A binder to this site on a Streptomyces STAS domain-containing protein had to cover nonpolar side chains while accommodating the charged groups and exposed backbone around them. Burying hydrocarbon is generally favorable, but a polar group removed from water needs a new partner.

Target sequence: MQRRDSDHHSLRIQHTLYPAAYLLRLIGDTHPTSHELAAAFQHADAWALPLIVDLSALGFGDEELLRRLLHAHRTGLTLIGPISDSFQRRLDTTGVTDLFTIRPTLDAALDSPGRGRR

Starting minibinder, 73 residues: SPAQRELQRLKDDHLEELIALMERNKRRLADAKGRGESQGALDAIQAEYNARLEELVGRRRRKLDAWRAKQAQ

Co-folded model of the target and the binder:
């Protein structure tokens, strides 16, 4: 087994609580059966704060990630980019190219949170 | 403005239809896996989902194009 094969679960999720928002920073690639992603979103939801999801260190983002971002958008979601080419294609092929508010930095996201669906 | 309210309605409708389609597909795959269906059967479920997704996105594009055309009048 090569070291590359063992990296198929190399997703790290950093959690940071701010006074007016909850931040999830996704680092690496998502996997359809990863419990880490589900648990992170569940933990974030418990704070009942606007959600910021930093995708700037994300490589591959699967359909499960998109589904969770769509649900979070309903209640208030800001993304931090840049978005990877592969995840951008996923947004385009599902017709949500311009749905999400994407900010270039954390400071911008904290200053001007995205509008969710109302 | 009435135009902006219509645009927002089109976006909201697409969001809800997309979520429903994705959740239906997740359920269909989970049910088929629980029944022990073949990989071929799972591939067929995914292919049907992809076709319905393309249809959904096509309808959204046509509605947005029509909306844009009305703004140019």
């Amino acid at each position: 087994m090569q070291r590359r094969d063992s990296d198929h679960h190399s997703l790290r999720i950093q959690h940071t609580l701010y006074p007016a928002a909850y931040l999830l920073r996704l680092i690496g690639d998502t996997h359809p059966t990863s419990h880490e992603l589900a648990a992170a979103f569940q933990h974030a939801d418990a704070w009942a704060l606007p959600l910021i999801v930093d995708l700037s260190a994300l490589g591959f983002g699967d359909e499960e990630l998109l589904r969770r971002l769509l649900h979070a958008h309903r209640t208030g979601l800001t993304l931090i980019g840049p978005i990877s080419d592969s995840f951008q294609r996923r947004l385009d092929t599902t017709g949500v190219t311009d749905l999400f508010t994407i900010r270039p930095t954390l400071d911008a996201a904290l200053d001007s949170p995205g509008r969710g669906r109302r | 403005s009435p135009a902006q309210r219509e645009l927002q309605r089109l976006k909201d409708d697409h969001l809800e239809e997309l979520i429903a389609l994705m959740e239906r597909n997740k359920r269909r795959l989970a049910d088929a896996k629980g029944r022990g269906e073949s990989q071929g059967a799972l591939d067929a479920i995914q292919a049907e989902y992809n076709a319905r997704l393309e249809e959904l996105v096509g309808r959204r594009r046509r509605k947005l194009d029509a909306w844009r055309a009305k703004q140019a009048q």

All structures and outcomes were computed, and no effect on binding was checked by experiment.

Initially, the binder's first helix laid L15, L18, I19 and M22 against target L70, while binder E16 and K26 formed salt bridges on either side. From the second helix, Y49 met target E63, and L53, V57 and R60 lay along target T94 and G95. Each step modified the best design so far, called the parent.

The first step, R60->Y, replaced an arginine that rested against target G95 and hydrogen-bonded to its backbone. The design ranked better and became the parent. The tyrosine only grazed target G95, D98 and L99, but binder K11 and L15 now reached L99, and binder R61 bonded to the backbone of target D92. The benefit may have come from this wider adjustment, although some contacts elsewhere were lost.

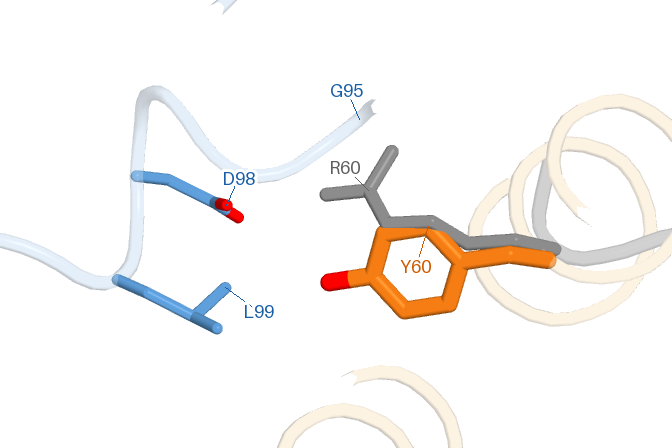
R60->Y beside target G95, D98 and L99, with the old side chain gray, the new one orange and target residues blue. Each close-up shows one of several predicted models, with close polar atoms joined by dashes; the description keeps to bonds found in a majority of the models.

V57->N put an amide in place of a second-helix valine that touched target T94. The predicted loss was large. Asparagine bonded to the backbone of target T93 and T94, but binder H14 and R61 lost their own bonds to the target backbone. New hydrogen bonds apparently could not repay the disturbance of a close nonpolar fit.

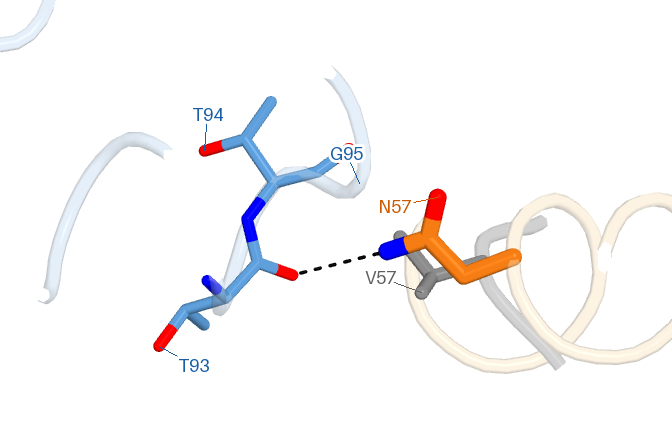
V57->N with target T93, T94 and G95.

In the first helix, L10->I altered a residue with no lasting target contact. The ranking was essentially unchanged, and the parent was kept. Isoleucine also stayed clear of the target, which probably made its different branching unimportant.

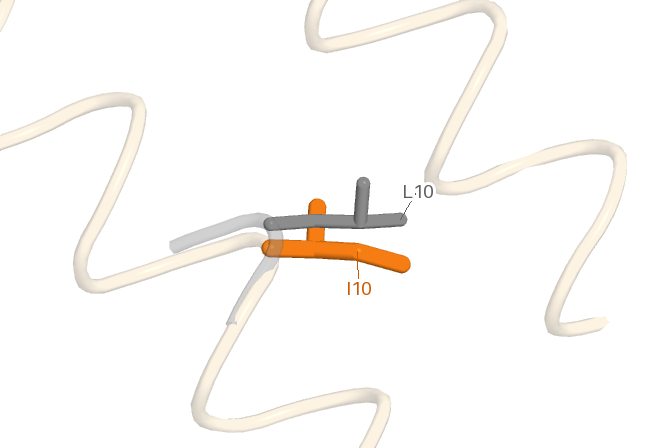
L10->I, with no target residue near enough to draw.

I19->T placed a smaller, polar side chain where the first helix leaned on target L70. This design ranked worse. Threonine scarcely reached target L70 and R74, and two neighboring links disappeared: binder E16 to target R74, and binder E23 to target H71. Isoleucine's bulk may have both covered the leucine and steadied these polar pairs.

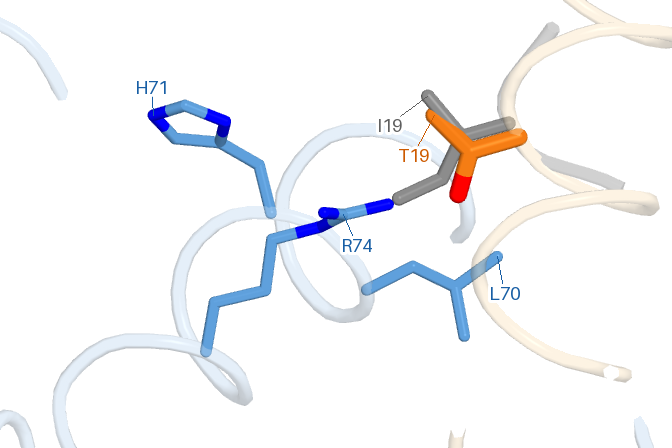
I19->T with target L70, H71 and R74.

The next step combined Q8->D, K11->N and L15->F in the first helix. Q8 had no stable contact, K11 touched target L99, and L15 touched target L70 and L99. The result was inferior by the score. D8 stayed free, N11 retained its contact, and F15 added target H73 and V96. These broader contacts did not explain the loss, and no single substitution could be blamed.

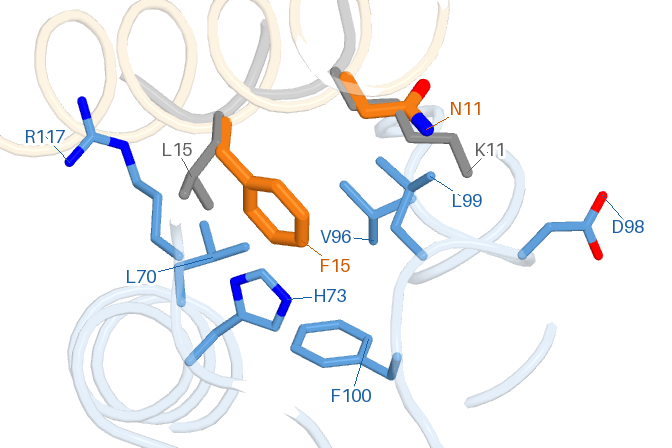
L15->F and K11->N with target residues including L70, H73, V96 and L99.

R61->H exchanged the second-helix arginine bonded to the backbone of target D92. It ranked about level with the parent and was not adopted. Histidine lost the bond and merely brushed target G95, while binder D12 gained a salt bridge to target R117. Either the backbone bond mattered little or the new pair compensated.

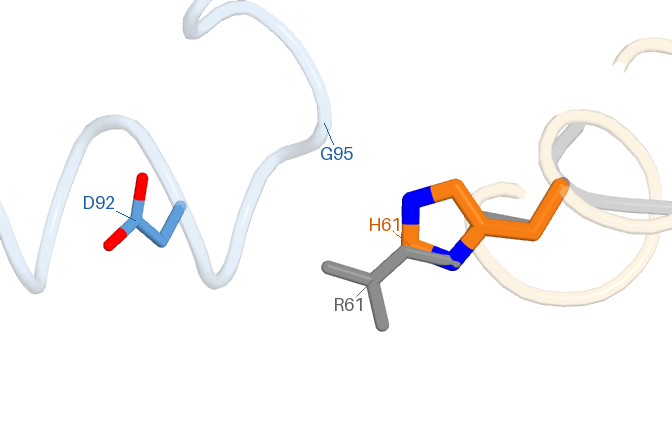
R61->H with target D92 and G95.

V57->I added one carbon to the side chain resting on target T94. The design ranked far worse. Isoleucine still touched T94, but binder L53 no longer did, and binder R61 lost its bond to target D92. Together with the asparagine result, this suggested a position sensitive to shape as well as polarity.

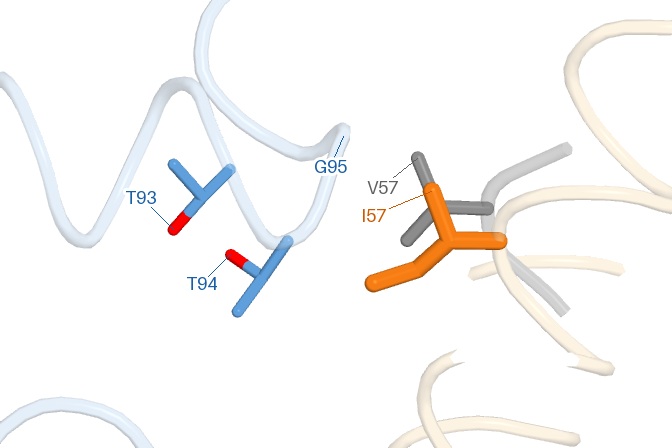
V57->I with target T93, T94 and G95.

D12->N neutralized a first-helix aspartate lying against target R117. No appreciable change was predicted, so the parent stood. Asparagine made only glancing contact with R117, suggesting that this acid contributed little.

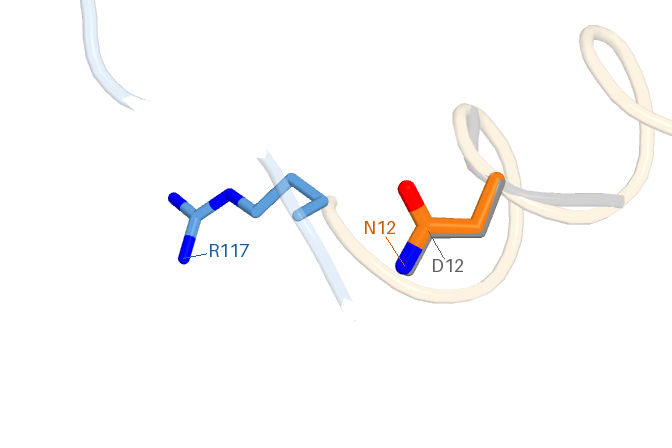
D12->N with target R117.

K11->V, E16->S and Y49->Q came together. On the target, the lysine had touched L99, the glutamate had formed salt bridges with R74 and R117, and the tyrosine had lain against E63 and hydrogen-bonded to it. A predicted loss followed. V11 and Q49 held no steady contacts, S16 offered only a hydrogen bond to target R74, and binder L15 left target L70. The shorter side chains probably lacked reach, though their separate costs were unresolved.

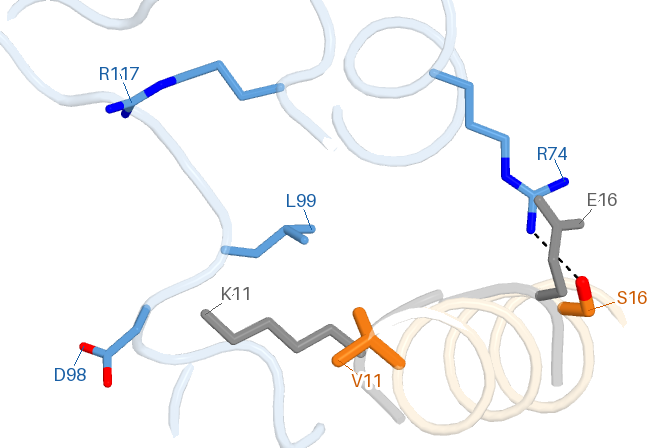
E16->S and K11->V with target R74, D98, L99 and R117.

Another step joined L18->T, E23->D and E48->D. L18 had touched target L70, E23 had a salt bridge to target R67 and a hydrogen bond to target H71, and E48 in the second helix had no regular partner. The combination was superior by the score and became the parent. All three positions behaved as before, while binder K26 settled against target E64 and R67, and binder L53 left target T94. Smaller side chains may have let the first helix sit closer, but no substitution could be credited alone.

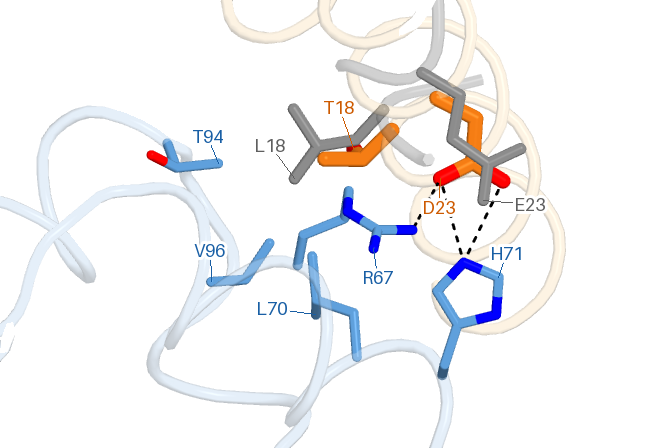
L18->T and E23->D with target R67, L70, H71, T94 and V96.

On this parent came I19->Y, D23->E and Y49->K. The isoleucine had contacted target L70, H71 and R74, the aspartate target R67 and H71, and the tyrosine target E63. The variant was far inferior by the score. Y19 traded target R74 for R67 and hydrogen-bonded to H71, a bond that binder E23 lacked. K49 formed a salt bridge with target E63, while binder D12 and E16 no longer nestled against target R117. The large ring at position 19 may have displaced the helix, although the other substitutions could have contributed.

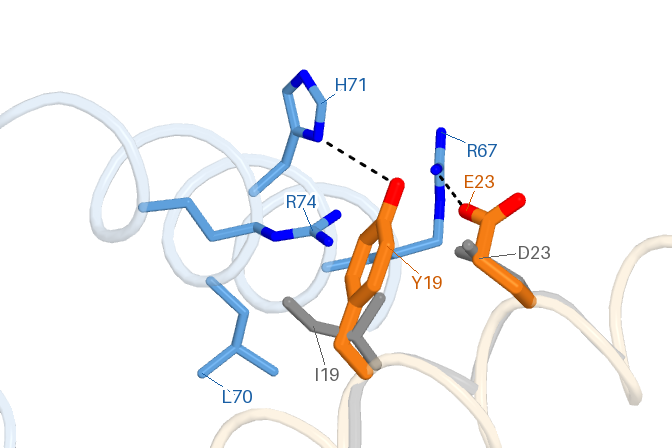
I19->Y and D23->E with target R67, L70, H71 and R74.

K11->R preserved the positive charge of a residue touching target L99. The ranking hardly moved, and lysine stayed. Arginine kept that contact and added a salt bridge to target D98, perhaps worth little because water competes well for charges at an interface's edge.

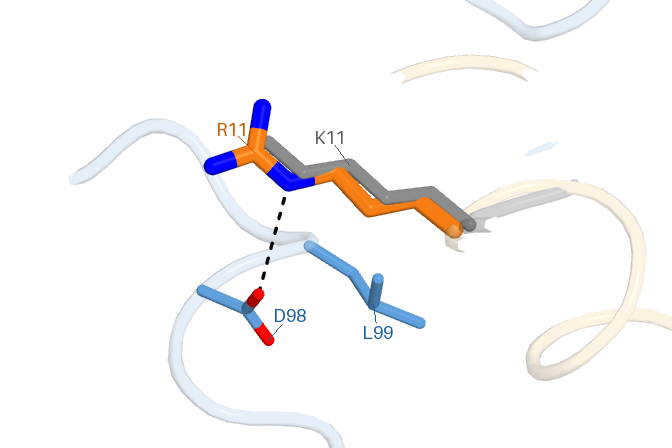
K11->R with target D98 and L99.

N25->D introduced an acid at a first-helix position without a consistent target contact. The outcome was roughly neutral, leaving the parent in place. Aspartate lay near the like charge of target E63, and binder K26 eased away from target E64. Any repulsion was apparently mild.

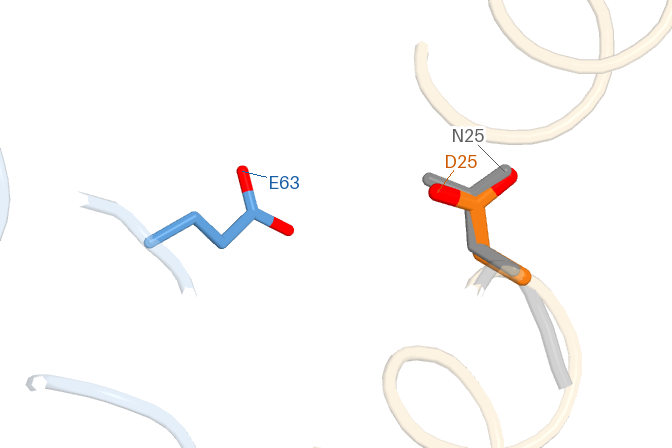
N25->D with target E63.

P2->A replaced a proline near the binder's amino terminus, off the interface. Neither a clear gain nor a loss was predicted, and proline was retained. Alanine likewise found no partner, the likely reason for the indifference.

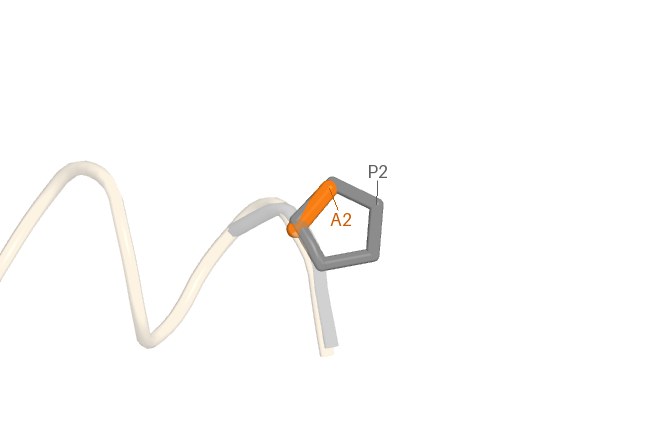
P2->A, with no target residue within drawing range.

I19->T, N25->Y and V57->S were made jointly. I19 had covered target L70, H71 and R74, N25 had been free, and V57 had met target T94. This brought a large predicted loss. T19 kept only target L70, Y25 remained free, and S57 skimmed target T94 and G95. Binder H14 also lost its bond to target T94, and binder E16 its salt bridge to target R117. The earlier single substitutions pointed to positions 19 and 57 as likely causes.

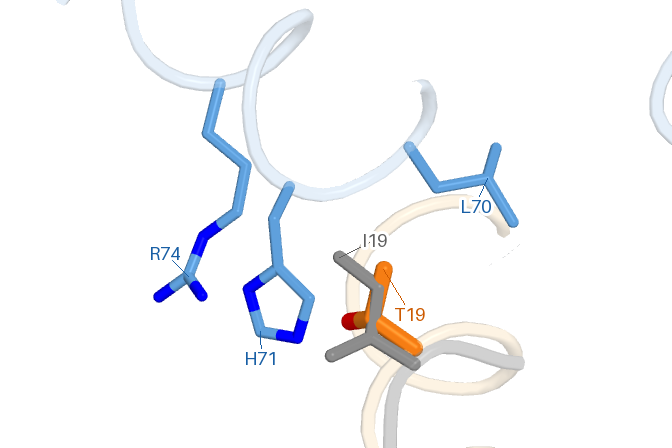
I19->T with target L70, H71 and R74.

D23->E, K26->E and Y49->L changed a group of polar contacts. D23 had engaged target R67 and H71, K26 had paired with target E64 near the like charges of R67 and R68, and Y49 had bonded to target E63. The design ranked far worse. E26 formed a salt bridge with target R67, but E23 kept only target H71, and the pairing with target E64 vanished. L49 hardly reached target E63, and binder M22 left target L70. Relieving repulsion seemingly did not offset these combined losses.

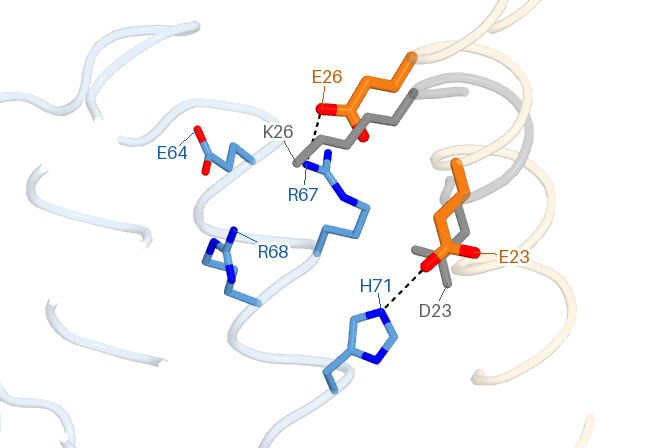
K26->E and D23->E with target E64, R67, R68 and H71.

The best design overall carried R60->Y, L18->T, E23->D and E48->D. It ranked far better than the start, and its confidently predicted interface included a hydrogen bond from binder Y60 to target D98.

Final sequence: SPAQRELQRLKDDHLEETIALMDRNKRRLADAKGRGESQGALDAIQADYNARLEELVGRYRRKLDAWRAKQAQ

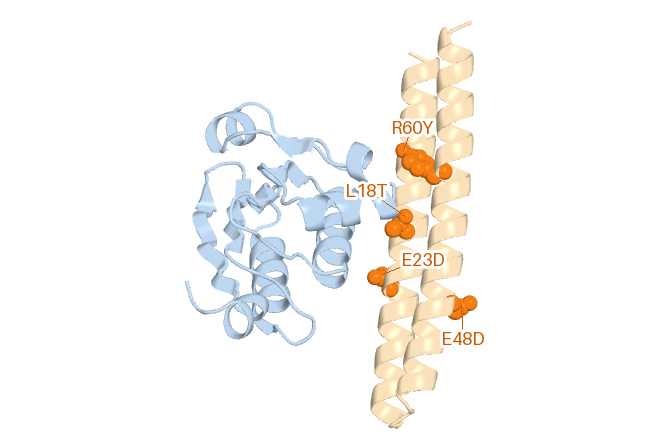
The whole final complex, with the target pale blue, the binder pale orange and the substituted side chains as orange spheres.

The predictions favored aliphatic binder residues L15, I19 and M22 over target L70, and a compact valine at position 57 against target T94. Around these, the preferred design placed acids at 16 and 23 toward target arginines, lysine at 26 toward target E64, histidine at 14 toward the target backbone, and tyrosines at 49 and 60 toward target acids. T18, D23 and D48 were supported only as a set, while positions 2, 10, 11, 12, 25 and 61 tolerated the single substitutions tried. The models argued against a larger or polar residue at 57, threonine at 19 and, less certainly, aromatic rings at 15 or 19 or the replacement of Y49. Added hydrogen bonds or salt bridges did not by themselves ensure a predicted gain.